Scientist: What surface of the target does this antibody cover?

Colleague: It covers a mostly helical, highly charged face of Streptococcus chorismate mutase, together with an adjoining loop. All structures and binding effects discussed here are computed, not measured.

Scientist: The target sequence is: MELEKIRQEIDSIDKELVRLLERRMHCVEDVIRYKETHQNPVLDRAREDEVLANVAGLVQEKRYEETILATYRDLMKRSRGYQADQLDAD

The starting antibody Fv is: VH: QVQLVQSGAEVKKPGASVKVSCKGSGYNFKKSITHWVRQAPGQRLEWIGEIYNLQSFAKYNQKFKGRVTLTVDISASTAYMELSSLRSEDTAVYYCARLDFLGDYNSFDIWGQGTLVTVSS VL: DVVMTQSPLSLPVTPGEPASISCRSSQSILKYSAHNTVNWYLQKPGQSPQLLIYGISNRASGVPDRFSGSGSGTDFTLKISRVEAEDVGVYYCMQSSHDSFTFGQGTKVEIK

A model of the two together, with the target as the first chain:
Amino acid sequence: MELEKIRQEIDSIDKELVRLLERRMHCVEDVIRYKETHQNPVLDRAREDEVLANVAGLVQEKRYEETILATYRDLMKRSRGYQADQLDAD
Amino acid sequence: QVQLVQSGAEVKKPGASVKVSCKGSGYNFKKSITHWVRQAPGQRLEWIGEIYNLQSFAKYNQKFKGRVTLTVDISASTAYMELSSLRSEDTAVYYCARLDFLGDYNSFDIWGQGTLVTVSS
Amino acid sequence: DVVMTQSPLSLPVTPGEPASISCRSSQSILKYSAHNTVNWYLQKPGQSPQLLIYGISNRASGVPDRFSGSGSGTDFTLKISRVEAEDVGVYYCMQSSHDSFTFGQGTKVEIK
């Protein structure tokens, strides 16, 4: 299999990933609106660890588990940053 | 240069209160969690509590709940720890420390220089 | 409450030799957790603590690669592959959780 064909498949996958990330960010926006009225902390350690446990349960090919979990840690970290920026905006 | 600078040493009598300040500079103070940790002479480090600087949301070690209050002045980039009803066993060096809001694994990456609080009659 | 037990409590070393410090937790670390974990700090003489290792095995910024952390469950280890004179001080492990942070007793590393 040639590298260019592999890259084309990755490019196709990335289109779907970006669309899913945008959908997830819409949910993050709803969380921000909730937190504006309920005074919840942006960092919820128990919830974040629950998400990681759920993601680990979704991974079928365990050789990818470490990488996928690391990706989700970064995703949640960036989501925290976005939430803090939006809650700070007066 | 990221740093936390604490107020100076204090001498207090039993039953009094002390308020220690911790001024942050060189980083986004609002996107940080300020922790407080103490070390009595010859003893291990002991966690007191944390405050989410932006939201002023505090959590406390149950051992200190009811005697400790954590606050923040965002405009001054300063966190405060107030400990009331002081006893001789509260004699310790009190540290503030930063948990970077975008950081990982609940780690304290920057520490203040420490504030000696001495409780004696 | 979580109890963290360090061994040894005193560790005299010769420069250039390896050193190993163990830390045992009374409660196991959560599987797949980012926030329930073990961190290591060094408190040099007359200084505040400084972060060495976070999340069991990750070196903090500026920490030399002679420092490494490992472990799982209840047993955790900090290793120094070749001790240097600047490495003297008291080493603390800390278990973090969602609501609390617990330090070990400390291990005093000194040049013999």
């Amino acid at each position: 299999m040639e590298l260019e064909k592999i890259r084309q498949e990755i490019d196709s996958i990335d289109k779907e990933l970006v669309r899913l990330l945008e959908r997830r960010m819409h949910c993050v926006e709803d969380v921000i609106r909730y937190k504006e009225t309920h005074q919840n902390p942006v960092l919820d350690r128990a919830r974040e660890d629950e998400v990681l446990a759920n993601v680990a349960g979704l991974v079928q090919e365990k050789r990818y588990e470490e990488t996928i979990l690391a990706t989700y840690r970064d995703l949640m970290k960036r989501s925290r940053g976005y939430q803090a920026d939006q809650l700070d905006a007066d | 240069q990221v740093q936390l600078v604490q107020s100076g040493a204090e001498v207090k009598k039993p039953g009094a209160s002390v308020k220690v300040s911790c001024k942050g500079s060189g980083y986004n103070f609002k996107k940080s969690i300020t922790h407080w940790v103490r070390q009595a002479p010859g003893q291990r480090l002991e966690w007191i509590g944390e405050i989410y600087n932006l939201q002023s949301f505090a959590k406390y070690n149950q051992k200190f709940k009811g005697r400790v209050t954590l606050t923040v002045d965002i405009s001054a980039s300063t966190a405060y720890m107030e400990l009331s009803s002081l006893r001789s066993e509260d004699t310790a060096v009190y540290y503030c420390a930063r948990l970077d809001f975008l950081g990982d694994y609940n780690s304290f990456d920057i520490w203040g220089q420490g504030t000696l609080v001495t409780v004696s009659s | 409450d979580v109890v963290m037990t360090q061994s040894p409590l005193s560790l005299p070393v010769t420069p250039g030799e390896p050193a190993s410090i163990s830390c045992r937790s009374s409660q196991s670390i959560l599987k797949y957790s980012a926030h329930n974990t073990v961190n290591w700090y060094l408190q040099k003489p007359g200084q505040s603590p400084q972060l060495l290792i976070y999340g069991i095995s990750n070196r903090a910024s500026g920490v030399p690669d002679r420092f490494s952390g490992s472990g799982s469950g209840t047993d955790f280890t900090l290793k120094i592959s070749r001790v240097e004179a600047e490495d003297v001080g008291v080493y603390y492990c800390m278990q973090s959780s969602h609501d609390s942070f617990t330090f070990g007793q400390g291990t005093k590393v000194e040049i013999k």

Numbering runs sequentially along each chain, and I'll call antibody residues heavy or light. What does heavy E50R, in CDR-H2, do?

Colleague: Predicted binding is much weaker. Heavy E50 forms a salt bridge with target R45, and the mutant has no reliably modelled pose. Losing that charge pairing is a likely cause. The starting antibody remains the working design.

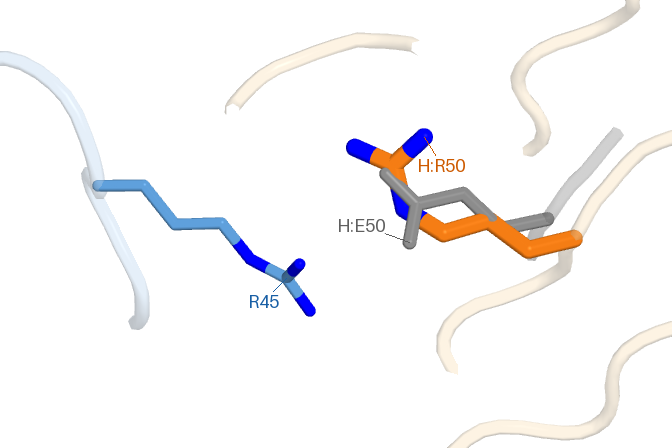
Heavy E50R beside target R45, with the old side chain gray, the new one orange and the target's residues blue. Only one of the repeated predictions is pictured each time, with dashes for its possible hydrogen bonds; the discussion ignores those that don't recur across predictions.

Scientist: And heavy F57I, in the same loop?

Colleague: It strengthens predicted binding and enters the working design. Phenylalanine rests against target P41 alone, while isoleucine also meets Q39 and N40. The branched side chain may fit this target loop better than a flat ring. Heavy Y52 also gains a hydrogen bond to target R45.

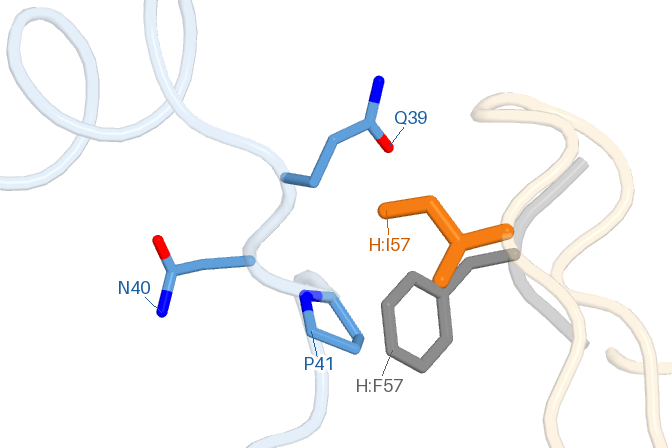
Heavy F57I with target Q39, N40 and P41.

Scientist: What about light A34L, in CDR-L1?

Colleague: Predicted binding is about the same, so alanine stays. Either residue lies against target R73 and hydrogen-bonds to target D49 through its own backbone, which needs no particular side chain. Light H35 adds contact with target E48, without evident benefit.

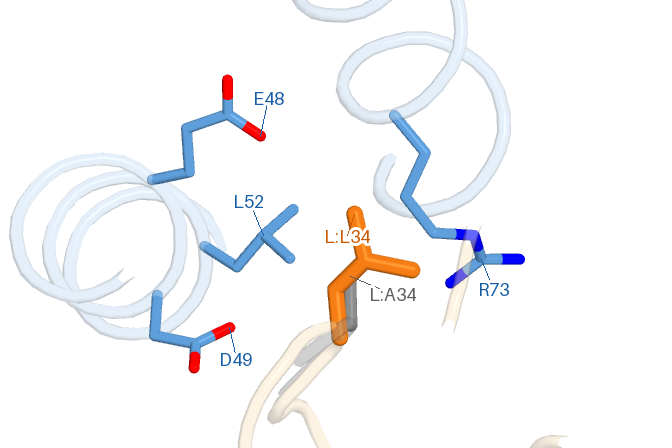
Light A34L with target E48, D49, L52 and R73.

Scientist: Suppose we combine heavy F101L + light Y32H, in CDR-H3 and CDR-L1?

Colleague: Predicted binding is stronger, and both mutations carry forward. Heavy L101 keeps the contact with target V42 and the backbone hydrogen bond to R80, but leaves A84. Light H32 still sits against target A56 and L69, giving up tyrosine's contacts with L52 and E65, including the hydrogen bond to E65. Heavy Y52 loses its bond to target R45. These losses don't explain the improvement, and neither mutation can be credited alone.

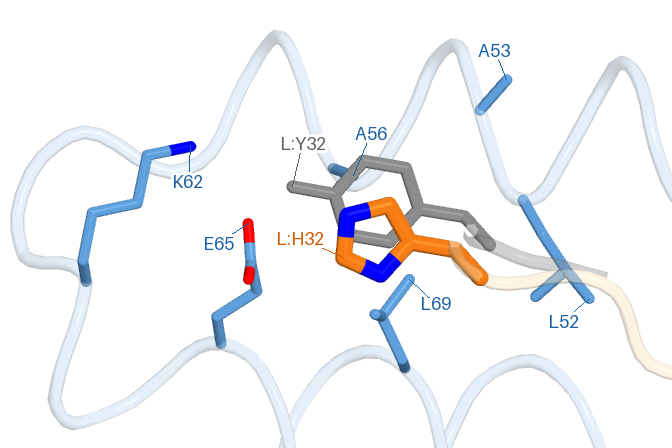
Light Y32H with target residues including L52, A56, E65 and L69.

Scientist: How does heavy L54R, in CDR-H2, fare?

Colleague: This mutant has weaker predicted binding, so leucine stays. Leucine nestles against target A84, L87 and D88. Arginine adds a salt bridge to D88 and a hydrogen bond to the L87 backbone, but loses A84. Perhaps those polar bonds, which compete with water, cannot replace a compact nonpolar fit.

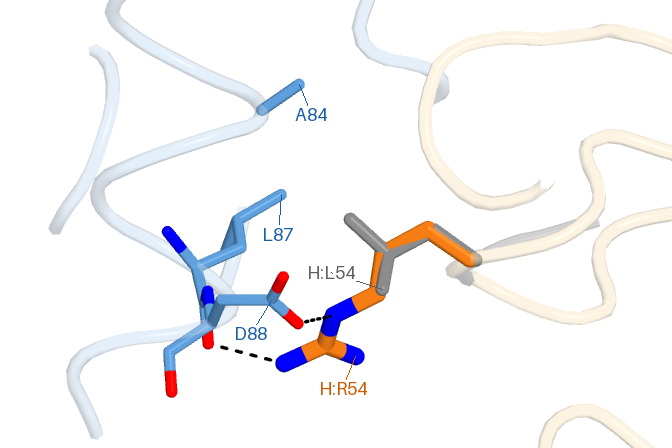
Heavy L54R with target A84, L87 and D88.

Scientist: What happens with light H98D, in CDR-L3?

Colleague: Predicted binding weakens. Histidine touches target R45, A46 and D49 and hydrogen-bonds to D49. Aspartate keeps only A46 and brings its negative charge near target D44, while heavy L102 loses contact with target K77. The missing histidine contacts probably matter, and repulsion may add to the cost.

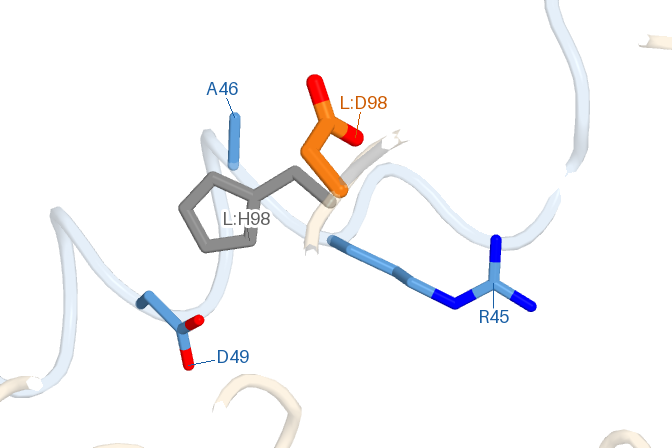
Light H98D with target R45, A46 and D49.

Scientist: And light H98P?

Colleague: It too is predicted to bind more weakly than the working design. Proline touches only target A46 and cannot donate a hydrogen bond. New contacts appear elsewhere, from light H32 to target E65, light N36 to target D49 and light F101 to target R45, but apparently don't compensate. Since proline is uncharged, losing histidine's contacts looks like the shared problem.

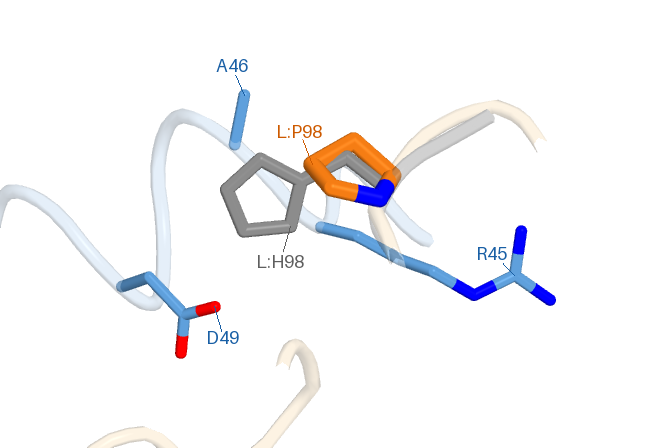
Light H98P with target R45, A46 and D49.

Scientist: What does heavy E50R do in the current working design?

Colleague: Again, predicted binding is far weaker. The glutamate that pairs with target R45 is gone, and no dependable pose emerges. The mutations adopted since don't appear to make that salt bridge dispensable.

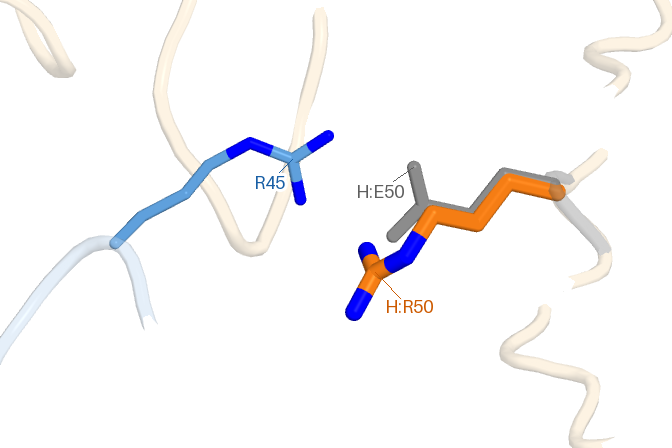
Heavy E50R laid onto the earlier design's pose, with target R45.

Scientist: What about heavy E50Q?

Colleague: That also makes predicted binding much weaker, with the pose uncertain. Glutamine is close to glutamate in size but cannot form the salt bridge to target R45. This suggests the negative charge itself is needed, so glutamate stays.

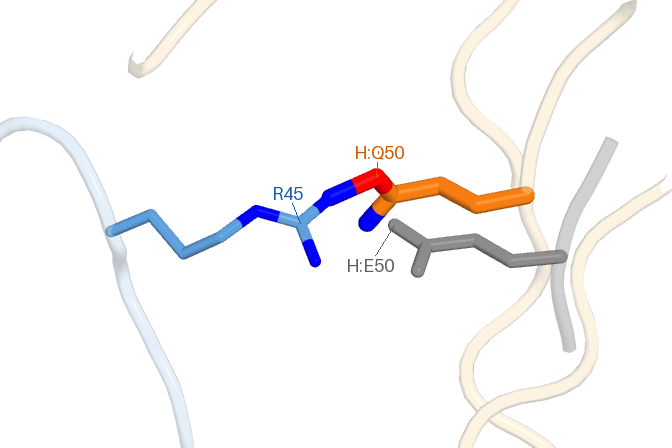
Heavy E50Q with target R45.

Scientist: How about heavy Q55W, further along CDR-H2?

Colleague: Predicted binding weakens sharply, and glutamine is retained. It hydrogen-bonds to the backbone of target N40 and V42 and touches P41. Tryptophan instead leans on target E36, Q39 and N40 without those bonds. Heavy Y52 trades its hold on target L43 for a bond to the V42 backbone, and CDR-H1 contacts shift around target D85 and D88. The target loop's backbone seems to suit a slim amide better than a bulky ring.

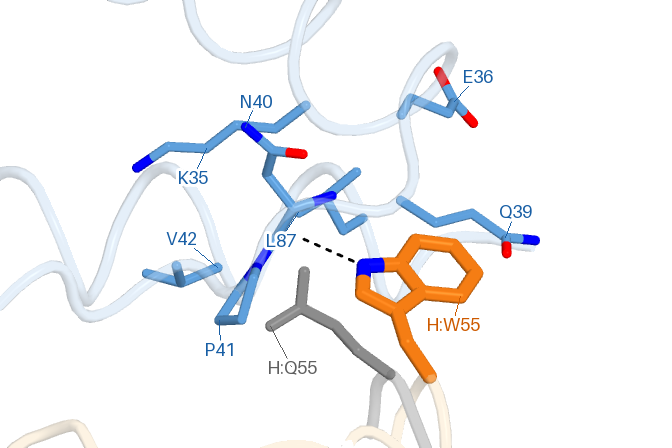
Heavy Q55W with target residues including E36, Q39, N40, P41 and V42.

Scientist: What comes of light A34Q + light H98R?

Colleague: The pair gives weaker predicted binding and is dropped. Light Q34 keeps alanine's contacts with target D49 and R73. Light R98 only grazes target R45 and A46 and loses D49, though light D99 gains a salt bridge to target R45. That fits the other histidine replacements, but the two mutations' effects aren't separated.

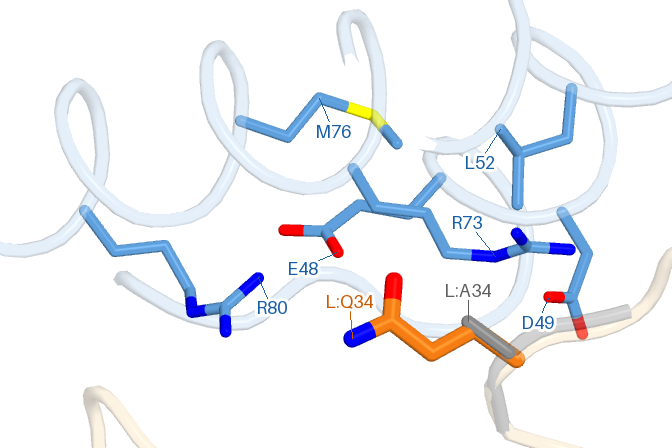
Light A34Q with target residues including D49 and R73.

Scientist: And heavy L99Q, in CDR-H3?

Colleague: Predicted binding becomes stronger, and this mutant is now the working design. Leucine hardly reaches target R45, whereas glutamine hydrogen-bonds to it. The amide oxygen plausibly gives that arginine a polar partner, which a hydrocarbon side chain cannot be.

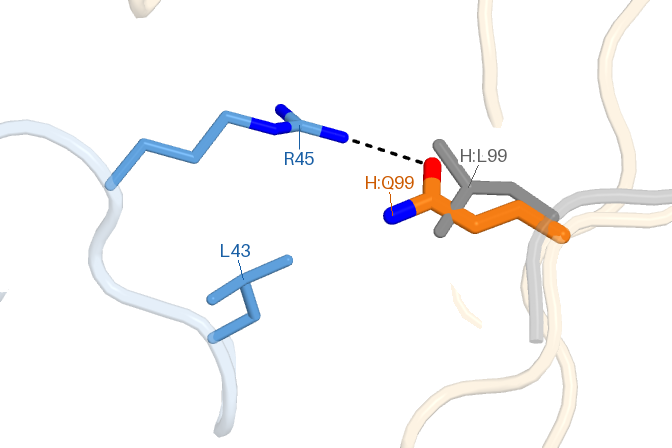
Heavy L99Q with target L43 and R45.

Scientist: What does heavy H35Y, in CDR-H1, do?

Colleague: It weakens predicted binding, so histidine stays. Histidine only brushes target R45, while the new tyrosine hydrogen-bonds to it, as heavy Y52 now does. However, heavy Q99 loses its bond to target R45, heavy Y52 its bond to the target L43 backbone, and heavy L54 its contact with target L87. The larger ring may disturb more than it adds.

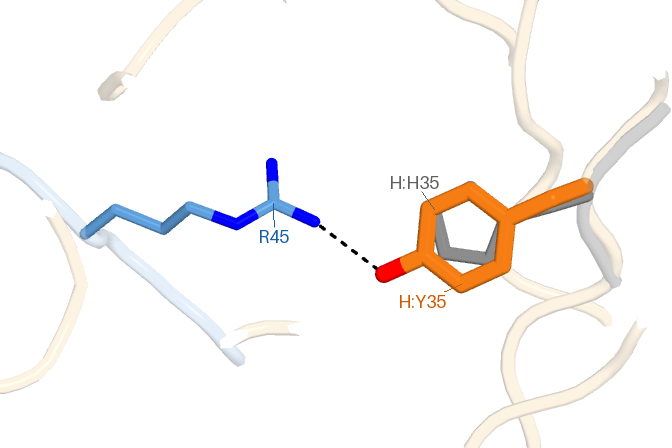
Heavy H35Y with target R45.

Scientist: How does heavy N106Y + light H98D, in CDR-H3 and CDR-L3, compare?

Colleague: Predicted binding is weaker, and neither is kept. Heavy N106 lies against target R45 and hydrogen-bonds to it, whereas tyrosine scarcely meets it. Light D98 holds none of histidine's contacts steadily, and light S33 loses its hydrogen bond to target D49, among other shifts. Light H98D is already unfavorable alone, so the tyrosine's share is unclear.

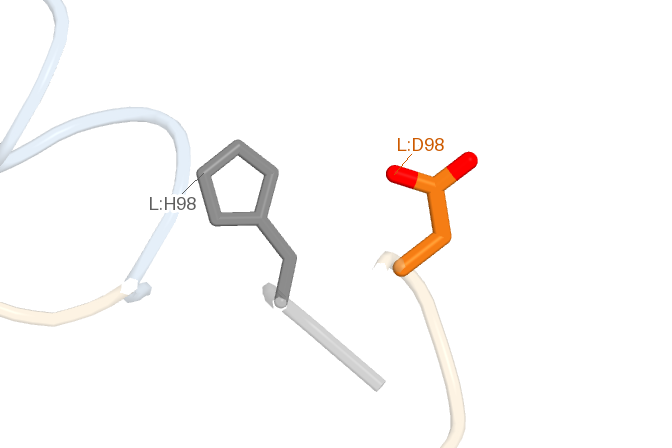
Light H98D with the old binder laid onto the new pose and no target residue close enough to draw.

Scientist: And heavy H35Q + heavy Y105D, in CDR-H1 and CDR-H3?

Colleague: Predicted binding is essentially unchanged, and the working design stands. Heavy Q35, like histidine, just skims target R45. Heavy Y105 has marginal contact with target R73, and aspartate makes no lasting contact. There seems to be little to lose in either exchange.

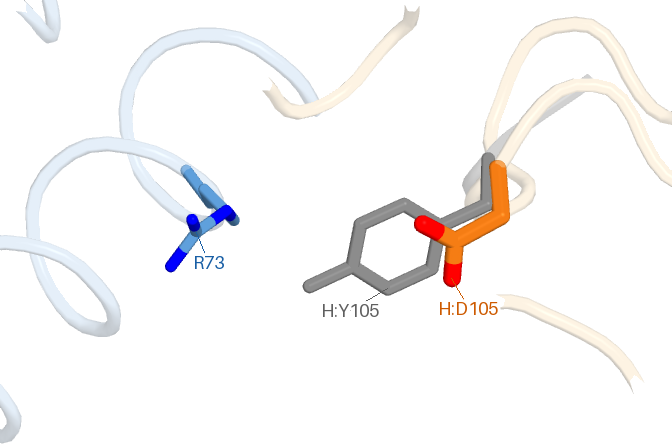
Heavy Y105D with target R73.

Scientist: Which design comes out best overall?

Colleague: The one carrying heavy F57I + heavy L99Q + heavy F101L + light Y32H. Its predicted binding is much stronger than the starting antibody's, and its interface is modelled with confidence.

Its sequence is: VH: QVQLVQSGAEVKKPGASVKVSCKGSGYNFKKSITHWVRQAPGQRLEWIGEIYNLQSIAKYNQKFKGRVTLTVDISASTAYMELSSLRSEDTAVYYCARQDLLGDYNSFDIWGQGTLVTVSS VL: DVVMTQSPLSLPVTPGEPASISCRSSQSILKHSAHNTVNWYLQKPGQSPQLLIYGISNRASGVPDRFSGSGSGTDFTLKISRVEAEDVGVYYCMQSSHDSFTFGQGTKVEIK

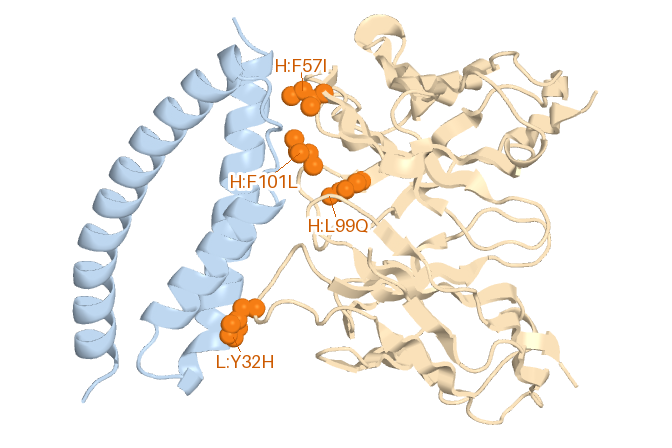
The whole final complex, with the target pale blue, the binder pale orange and side chains that differ from the start as orange spheres.

Scientist: So what does this target want from a binder?

Colleague: The predictions favor surrounding target R45 with a negative charge at heavy 50 and amides at heavy 99 and, less certainly, heavy 106. Nearby, they favor histidine at light 98, which joins light S33, A34 and H35 in hydrogen-bonding to target D49.

Along the target loop from Q39 to L43, they favor glutamine at heavy 55 for backbone hydrogen bonds and isoleucine at heavy 57 for packing, alongside heavy Y52. Leucine suits heavy 54, against target A84 and L87, while heavy L101 and light H32 are supported only as a pair. Heavy K30, K31 and D104 form modelled salt bridges with target D88, D85 and K77, though no mutant tests them.

The predictions argue most against removing the charge at heavy 50 or putting tryptophan at heavy 55. They also disfavor arginine at heavy 54, tyrosine at heavy 35 and the replacements tried for light H98, even when new polar contacts appear.